# Designing a minibinder for a leaf beetle MSP domain

The target is an MSP domain-containing protein from Chrysomelidae.

Target sequence: MSLSIKKIPVFVFPNSLKFYLASKTTHKQLLTLYNPYDFPVRFKVLCTAPNKYAVIDPEGSIGPRMLVDIVIRHTMPIPANCNVTDKFRISMQDHTTKQVIKNTSFYPCVTKIHS

Starting binder: MKTYTLNLRDKDGNPVTVIADEIEFPDGHKLFPLEINRPGEPPVYRVMRQRSIAAVERAVRRLLQQ

Predicted starting complex, target first:
Amino acid sequence: MSLSIKKIPVFVFPNSLKFYLASKTTHKQLLTLYNPYDFPVRFKVLCTAPNKYAVIDPEGSIGPRMLVDIVIRHTMPIPANCNVTDKFRISMQDHTTKQVIKNTSFYPCVTKIHS
Amino acid sequence: MKTYTLNLRDKDGNPVTVIADEIEFPDGHKLFPLEINRPGEPPVYRVMRQRSIAAVERAVRRLLQQ
Repeated sequence: MSLSIKKIPVFVFPNSLKFYLASKTTHKQLLTLYNPYDFPVRFKVLCTAPNKYAVIDPEGSIGPRMLVDIVIRHTMPIPANCNVTDKFRISMQDHTTKQVIKNTSFYPCVTKIHS
Repeated sequence: MKTYTLNLRDKDGNPVTVIADEIEFPDGHKLFPLEINRPGEPPVYRVMRQRSIAAVERAVRRLLQQ
């Protein structure tokens, strides 16, 4: 991450989600959203494959300079769902003005058999 | 950019290696993306907002005692 200090507020961690059938501990993952601003931010997290993944508390607010961890649970971990890339849509807005700060339509998520 | 390695143990004595990056913003606040590694397991990723790596280590030690 040698260039990250100068360029972009970092809003979303990690940059992708991986779930492993063989590792049940990976069937819950955290998606961390960071608000680098001095005003509150409203977020929404939507999944394009709601039959495979559940987003726990998919909407809310993040206070100034604060983080939230969003739990994502794999609800259909079967071999047929492996090696398919699904997407999440993540939006972040100024809580007061509703001005869009960040809108990611392609946050990738993949299920694999084993690590 | 600075990267740190913390060699810690959980409440059961199992080794836990944490690789932490330090992101400093122009106003001086810091984020620490963490990669938490346990033998034989996939990495776990977390992010902490802390003033220093020493504060990160204290927070991780508390986390590992739960």

Every structure and binding outcome here is a computed prediction, not a measurement.

## The strands of the binder's sheet

Does Glu24Asp in the binder help or harm binding?

Result: Neither, really, in the prediction. Neither acidic side chain makes steady contact with the target from this spot on the third strand, so the shortening probably matters little. The starting design stays.

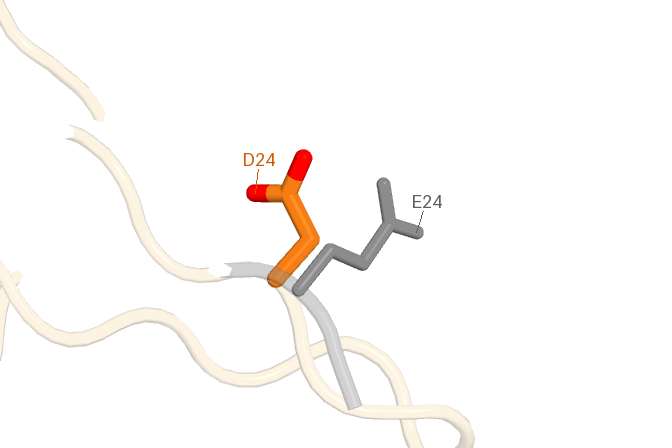
Glu24Asp, with the old side chain gray and the new one orange; target residues are blue in close-ups, but none is near enough here. Each close-up shows one of several predicted models, with close polar atoms joined by dashes; the text goes by what most predictions agree on, which may be fewer bonds.

What would you anticipate from Ile23Phe, His29Ile and Val60Ala together?

Result: A predicted improvement, and this mutant becomes the best design so far. Phe23 reaches the target's Phe11, where Ile23 had no steady contact. Ile29 gives up histidine's hydrogen bonds to the target's Tyr34 and Arg65 but still rests against Arg65. Position 60, in the helix, stays out of contact. Added nonpolar contact may explain the gain, but the pose also shifts, and no single edit can take the credit.

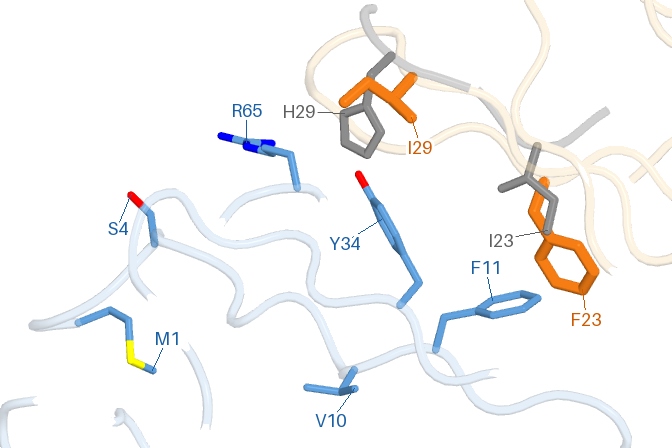
His29Ile and Ile23Phe, with target residues including Phe11, Tyr34 and Arg65.

Is binding lower or higher after Tyr45Phe and Arg49Trp?

Result: Far lower, as modelled, so both edits are dropped. On the binder's fifth strand, Tyr45 lies against the target's Phe13 and Pro14, while Arg49 hydrogen-bonds to the backbone of the target's Arg65. The mutant cannot be placed reliably, so the lost hydroxyl and the bulky tryptophan both remain suspects.

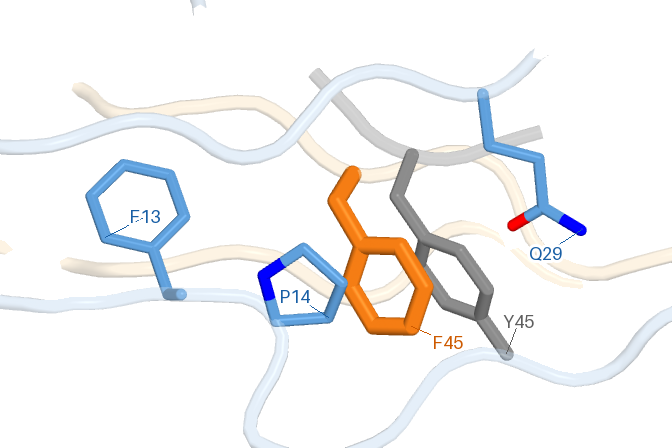
Tyr45Phe beside the target's Phe13, Pro14 and Gln29.

Does a mutant with Phe23Val and Pro33Tyr match, exceed or fall short of the best design so far?

Result: It falls far short in predicted binding and is discarded. The binder's Phe23 touches the target's Phe11, and Pro33, on the binder's fourth strand, fits against the target's Phe11 and Phe13. No dependable complex emerges after the edits. Tyrosine may be too large for the proline's place.

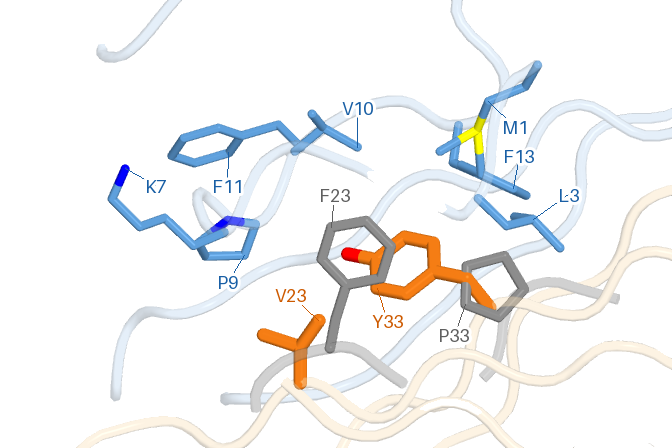
Pro33Tyr and Phe23Val, with target residues including Val10, Phe11 and Phe13.

## Around the target's Arg65

Would the Arg49Met mutant bind more weakly or more strongly than the best design so far?

Result: More weakly, the prediction says, and it is set aside. Methionine trades the hydrogen bond to the backbone of the target's Arg65 for contact with the target's Tyr34, Met66 and Leu67, and the binder shifts. Those neighbours suit a nonpolar side chain, so the new contacts alone do not explain the decline.

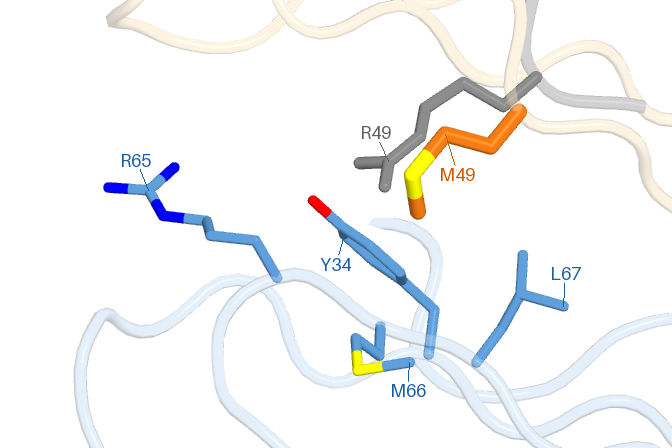
Arg49Met among the target's Tyr34, Arg65, Met66 and Leu67.

Do Ile29Phe and Glu41Arg together help or harm?

Result: They harm predicted binding and are not kept. Phe29 loses isoleucine's contact with the target's Arg65, while Arg41 only grazes the target's Thr25 from a loop position that had no steady partner. The binder settles differently: its Pro26 now meets the target's Arg65, and its Phe25 leaves the target's Pro36. The larger ring may fit poorly at position 29.

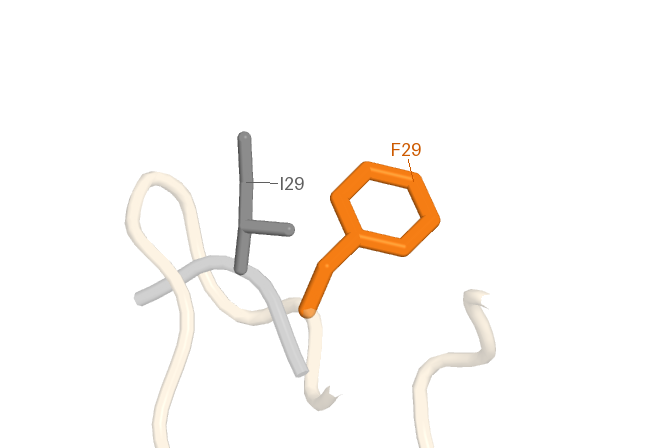
Ile29Phe, with the old binder laid onto the new pose and no target residue near enough to draw.

If you tried Val44Met together with Arg49Met, what would you expect?

Result: An improvement in computed binding, and both edits carry forward. Met49 again exchanges arginine's backbone hydrogen bond for the target's Tyr34, Met66 and Leu67, but this time the pose holds. Val44Met is all that separates this mutant from Arg49Met alone, yet neither valine nor methionine at 44 steadily touches the target. Its effect is presumably indirect, perhaps through the fifth strand that both positions share.

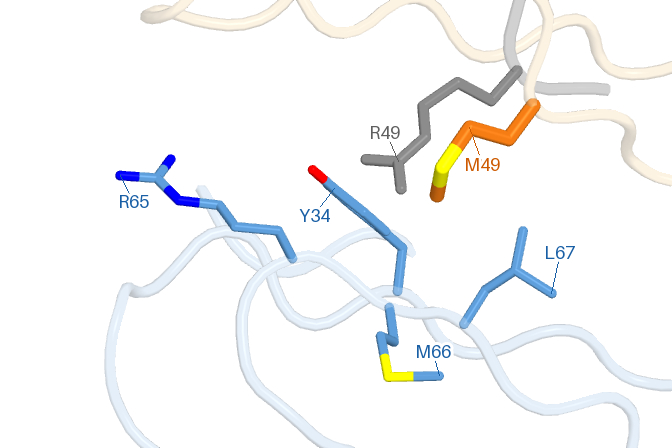
Arg49Met in the double mutant, with the target's Tyr34, Arg65, Met66 and Leu67.

Is binding lower or higher with Asp27Trp and Pro33Leu?

Result: Much lower by prediction, and neither edit stays. The edits remove a salt bridge from the binder's loop residue Asp27 to the target's Arg65 and replace the proline beside the target's Phe11 and Phe13. Both add bulk, which may crowd the interface, but the mutant's placement is too uncertain to tell.

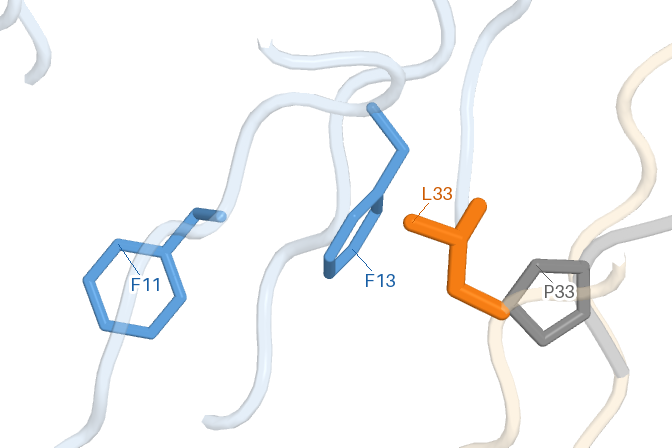
Pro33Leu beside the target's Phe11 and Phe13.

## The binder's sheet and its flanking loops

With Phe23Tyr, Glu41Arg and Val47Glu, does the binder match, exceed or fall short of the best design so far?

Result: It falls far short in the model and is rejected. Beforehand, Phe23 meets the target's Phe11, Glu41 brushes its Thr25, and Val47 nestles against its Phe11, Phe13 and Thr32. Afterwards there is no trustworthy pose. Burying glutamate's charge against aromatic rings is a plausible cause, though it is not tested alone.

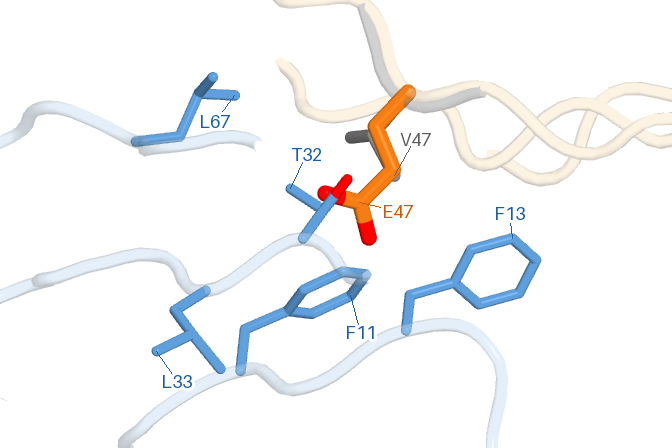
Val47Glu laid onto the earlier pose, with target residues including Phe11, Phe13 and Thr32.

Would Ile29Asp, Pro42Asn and Met49Trp make binding weaker or stronger?

Result: Far weaker, as predicted, so the best design so far stands. The edits alter Ile29 against the target's Arg65, Pro42 against its Tyr20, Ser23, Thr26 and Ser115, and Met49 against its Tyr34, Met66 and Leu67. As with the earlier Trp49 mutant, no convincing complex forms, but the blame cannot be divided.

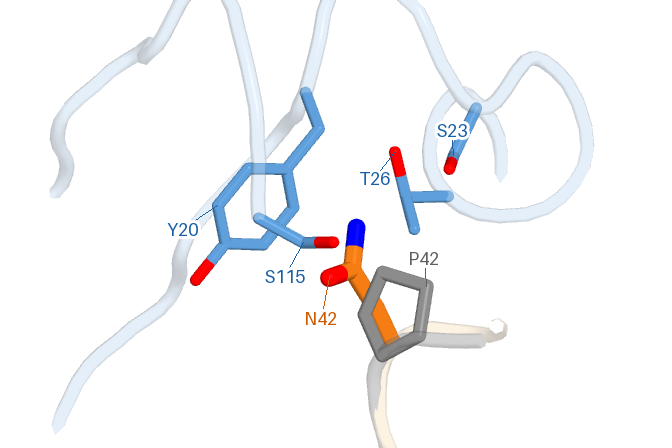
Pro42Asn laid onto the earlier pose, with the target's Tyr20, Ser23, Thr26 and Ser115.

Does Asp21Thr help or harm the binder?

Result: It helps predicted binding and joins the best design so far. Neither residue has a steady target partner from this site on the second strand, so contacts do not explain the gain. Threonine generally suits strands better than aspartate does and may steady the sheet.

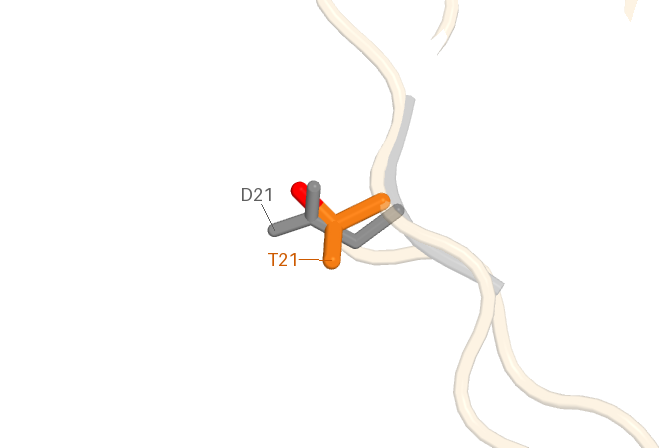
Asp21Thr, with no target residue close enough to draw.

What outcome would you anticipate for Ile29Val with Pro42Ser?

Result: A large predicted decline, and both are dropped. Val29 touches the target's Tyr34 instead of Arg65. Ser42 keeps the target's Tyr20 but loses its Ser23, Thr26 and Ser115. Elsewhere, the binder's Asp27 leans on the target's Arg65, and the binder's Pro26 parts from the target's Ile8. The smaller side chains may fill these sites less well.

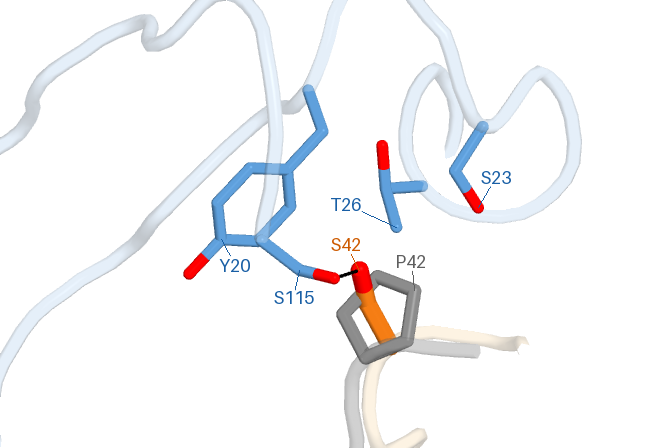
Pro42Ser with the target's Tyr20, Ser23, Thr26 and Ser115.

After Phe23Val and Asp27Gln, is binding lower or higher?

Result: Higher in the prediction, and both edits are kept. Val23 gives up the contact with the target's Phe11, and Gln27 replaces the salt bridge to the target's Arg65 with a hydrogen bond. These changes offer no obvious reason for a gain. They do suggest that the ring at 23 is dispensable, which points to Pro33Tyr as the likelier problem in the earlier Phe23Val mutant.

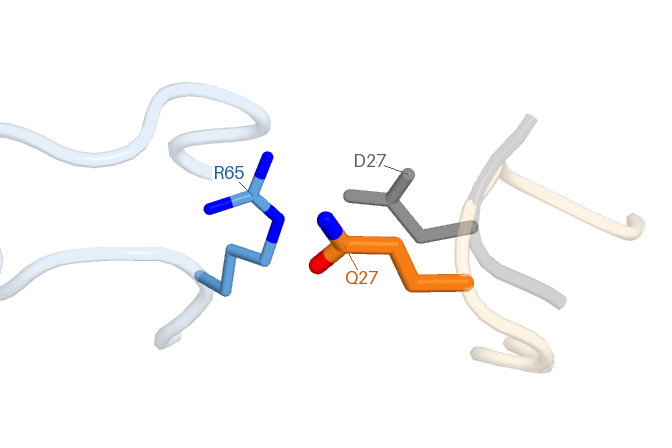
Asp27Gln beside the target's Arg65.

Does the mutant with Ile29Val and Pro42Asn retain, exceed or fall short of the binding of the best design so far?

Result: It falls short, as computed, and is not adopted. Val29 again swaps the target's Arg65 for Tyr34. Asn42 holds the target's Tyr20 and Thr26 but loses its Ser23 and Ser115, and the binder's Phe25 leaves the target's Ile8. Proline's rigid ring may shape this loop to fit, although Ile29Val could share the blame.

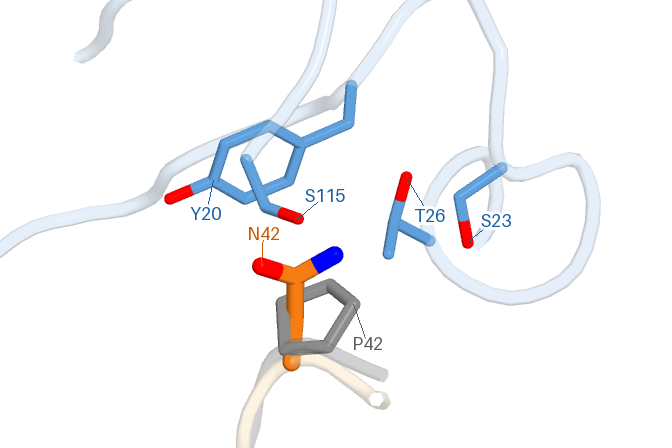
Pro42Asn with the target's Tyr20, Ser23, Thr26 and Ser115.

## The target's nonpolar face and its borders

Would the Phe25Met mutant bind more weakly or more strongly?

Result: Much more weakly, by prediction, so phenylalanine stays. From the binder's third strand, Phe25 spans the target's Ile8, Phe11, Tyr34 and Pro36, whereas methionine reaches only Tyr34. Because this edit comes alone, the loss belongs to it. Being nonpolar is apparently not enough here, and the site seems to need a broad, flat ring.

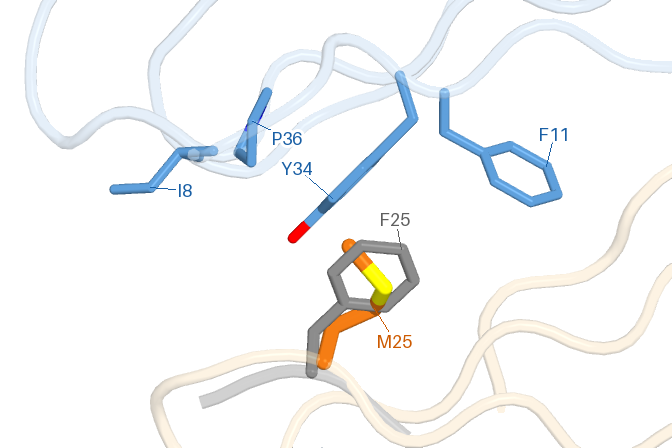
Phe25Met among the target's Ile8, Phe11, Tyr34 and Pro36.

Do Gln27Ser and Arg46Pro help or harm?

Result: They greatly harm modelled binding and are discarded. Gln27 had hydrogen-bonded to the target's Arg65, and Arg46 had lain against the target's Leu30; the mutant has no reliable placement. Serine may be too short for that bond, and proline, lacking a backbone NH, may disrupt the fifth strand.

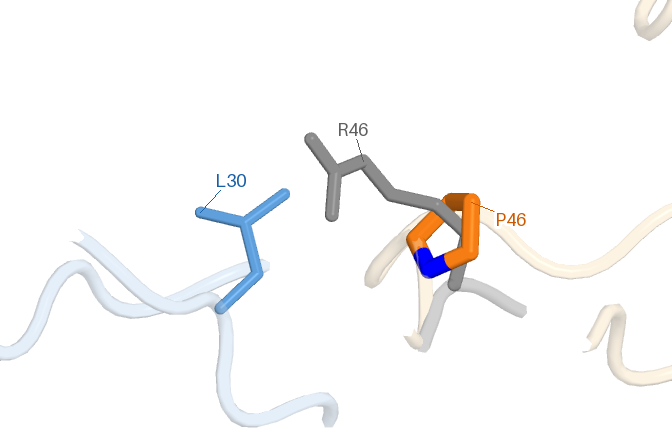
Arg46Pro laid onto the earlier pose, beside the target's Leu30.

What would you expect from combining Phe25Trp, Pro33Asp and Tyr45Phe?

Result: A steep predicted decline, so none is kept. Between them, the original residues cover the target's Ile8, Phe11, Phe13, Pro14, Tyr34 and Pro36, and their replacements yield no credible complex. An oversized ring at 25, a charge at 33 or the missing hydroxyl at 45 could each contribute.

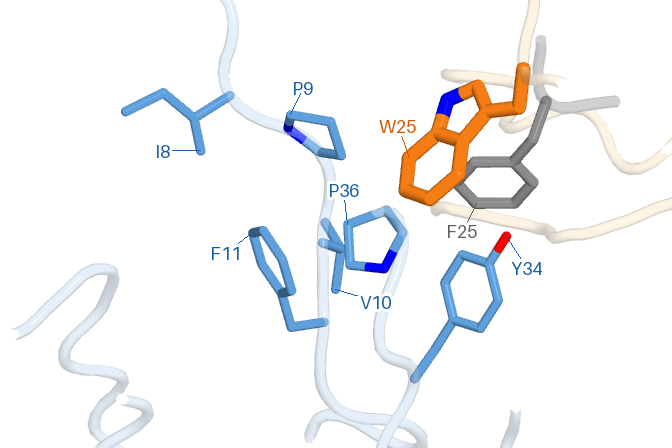
Phe25Trp, with target residues including Ile8, Phe11, Tyr34 and Pro36.

Is binding lower or higher following Pro42Met and Arg46Leu?

Result: Far lower in the model, and the mutant is set aside. Met42 keeps the target's Tyr20, Thr26 and Ser115 but loses its Ser23. Leu46 only skims the target's Leu30, where arginine had rested. The binder's Phe25 and Pro26 also leave the target's Ile8, and the binder's Pro33 leaves the target's Phe11, suggesting that the disturbance spreads across the sheet.

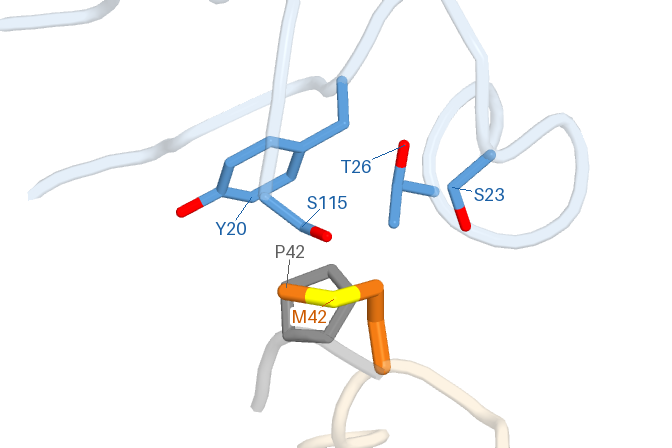
Pro42Met with the target's Tyr20, Ser23, Thr26 and Ser115.

Does a binder with Ile29Arg and Pro33Ala match, exceed or fall short of the best design so far?

Result: It falls far short in expected binding, and neither edit is kept. Arg29 loses isoleucine's contact with the target's Arg65, perhaps through charge repulsion. Ala33 keeps the target's Phe13 but not its Phe11. As the pose shifts, the binder's Phe25 and Leu31 also lose Phe11, and its Pro26 loses the target's Ile8.

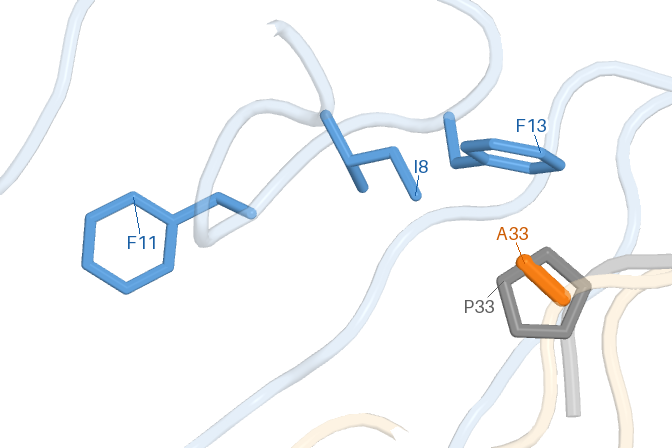
Pro33Ala with the target's Ile8, Phe11 and Phe13.

## The interface as a whole

The best design overall carries Asp21Thr, Ile23Val, Asp27Gln, His29Ile, Val44Met, Arg49Met and Val60Ala, and is predicted to bind far better than the start.

Final binder: MKTYTLNLRDKDGNPVTVIATEVEFPQGIKLFPLEINRPGEPPMYRVMMQRSIAAVERAARRLLQQ

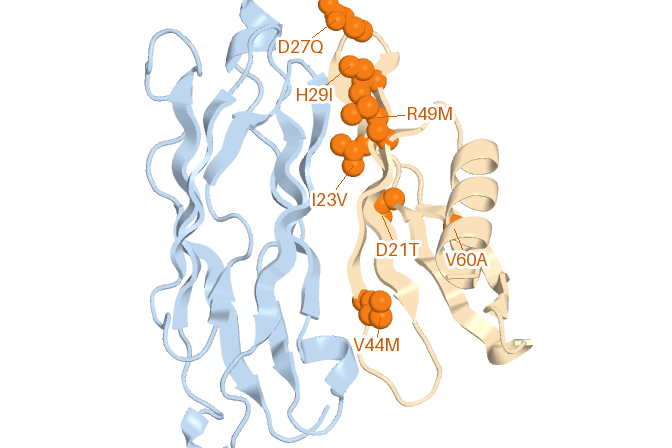
The final complex, with the target pale blue, the binder pale orange and the side chains that differ from the start as orange spheres.

What does this target want from a binder? The predictions favor a closely fitted, largely nonpolar sheet over the target's Ile8, Phe11, Phe13 and Tyr34. The clearest preference is phenylalanine at binder position 25, supported by Pro26, Leu31, the compact Pro33, Tyr45 and Val47. Beside the target's Arg65, they favor a hydrogen-bonding glutamine at 27 and isoleucine at 29. The binder's Pro42 seats a loop against the target's Tyr20, Ser23, Thr26 and Ser115, and its long Arg46 covers the target's Leu30. Methionine at 49 reaches the target's Tyr34 and Leu67, but is favored only alongside the binder's Met44, which, like its Thr21, seems to act without touching the target.

The predictions disfavor methionine at 25. They also disfavor mutants with acidic residues at 33 or 47, tryptophan at 25, 27 or 49, proline at 46, or any tested replacement of the binder's Ile29, Pro33 or Pro42, though those warnings rest on combined edits.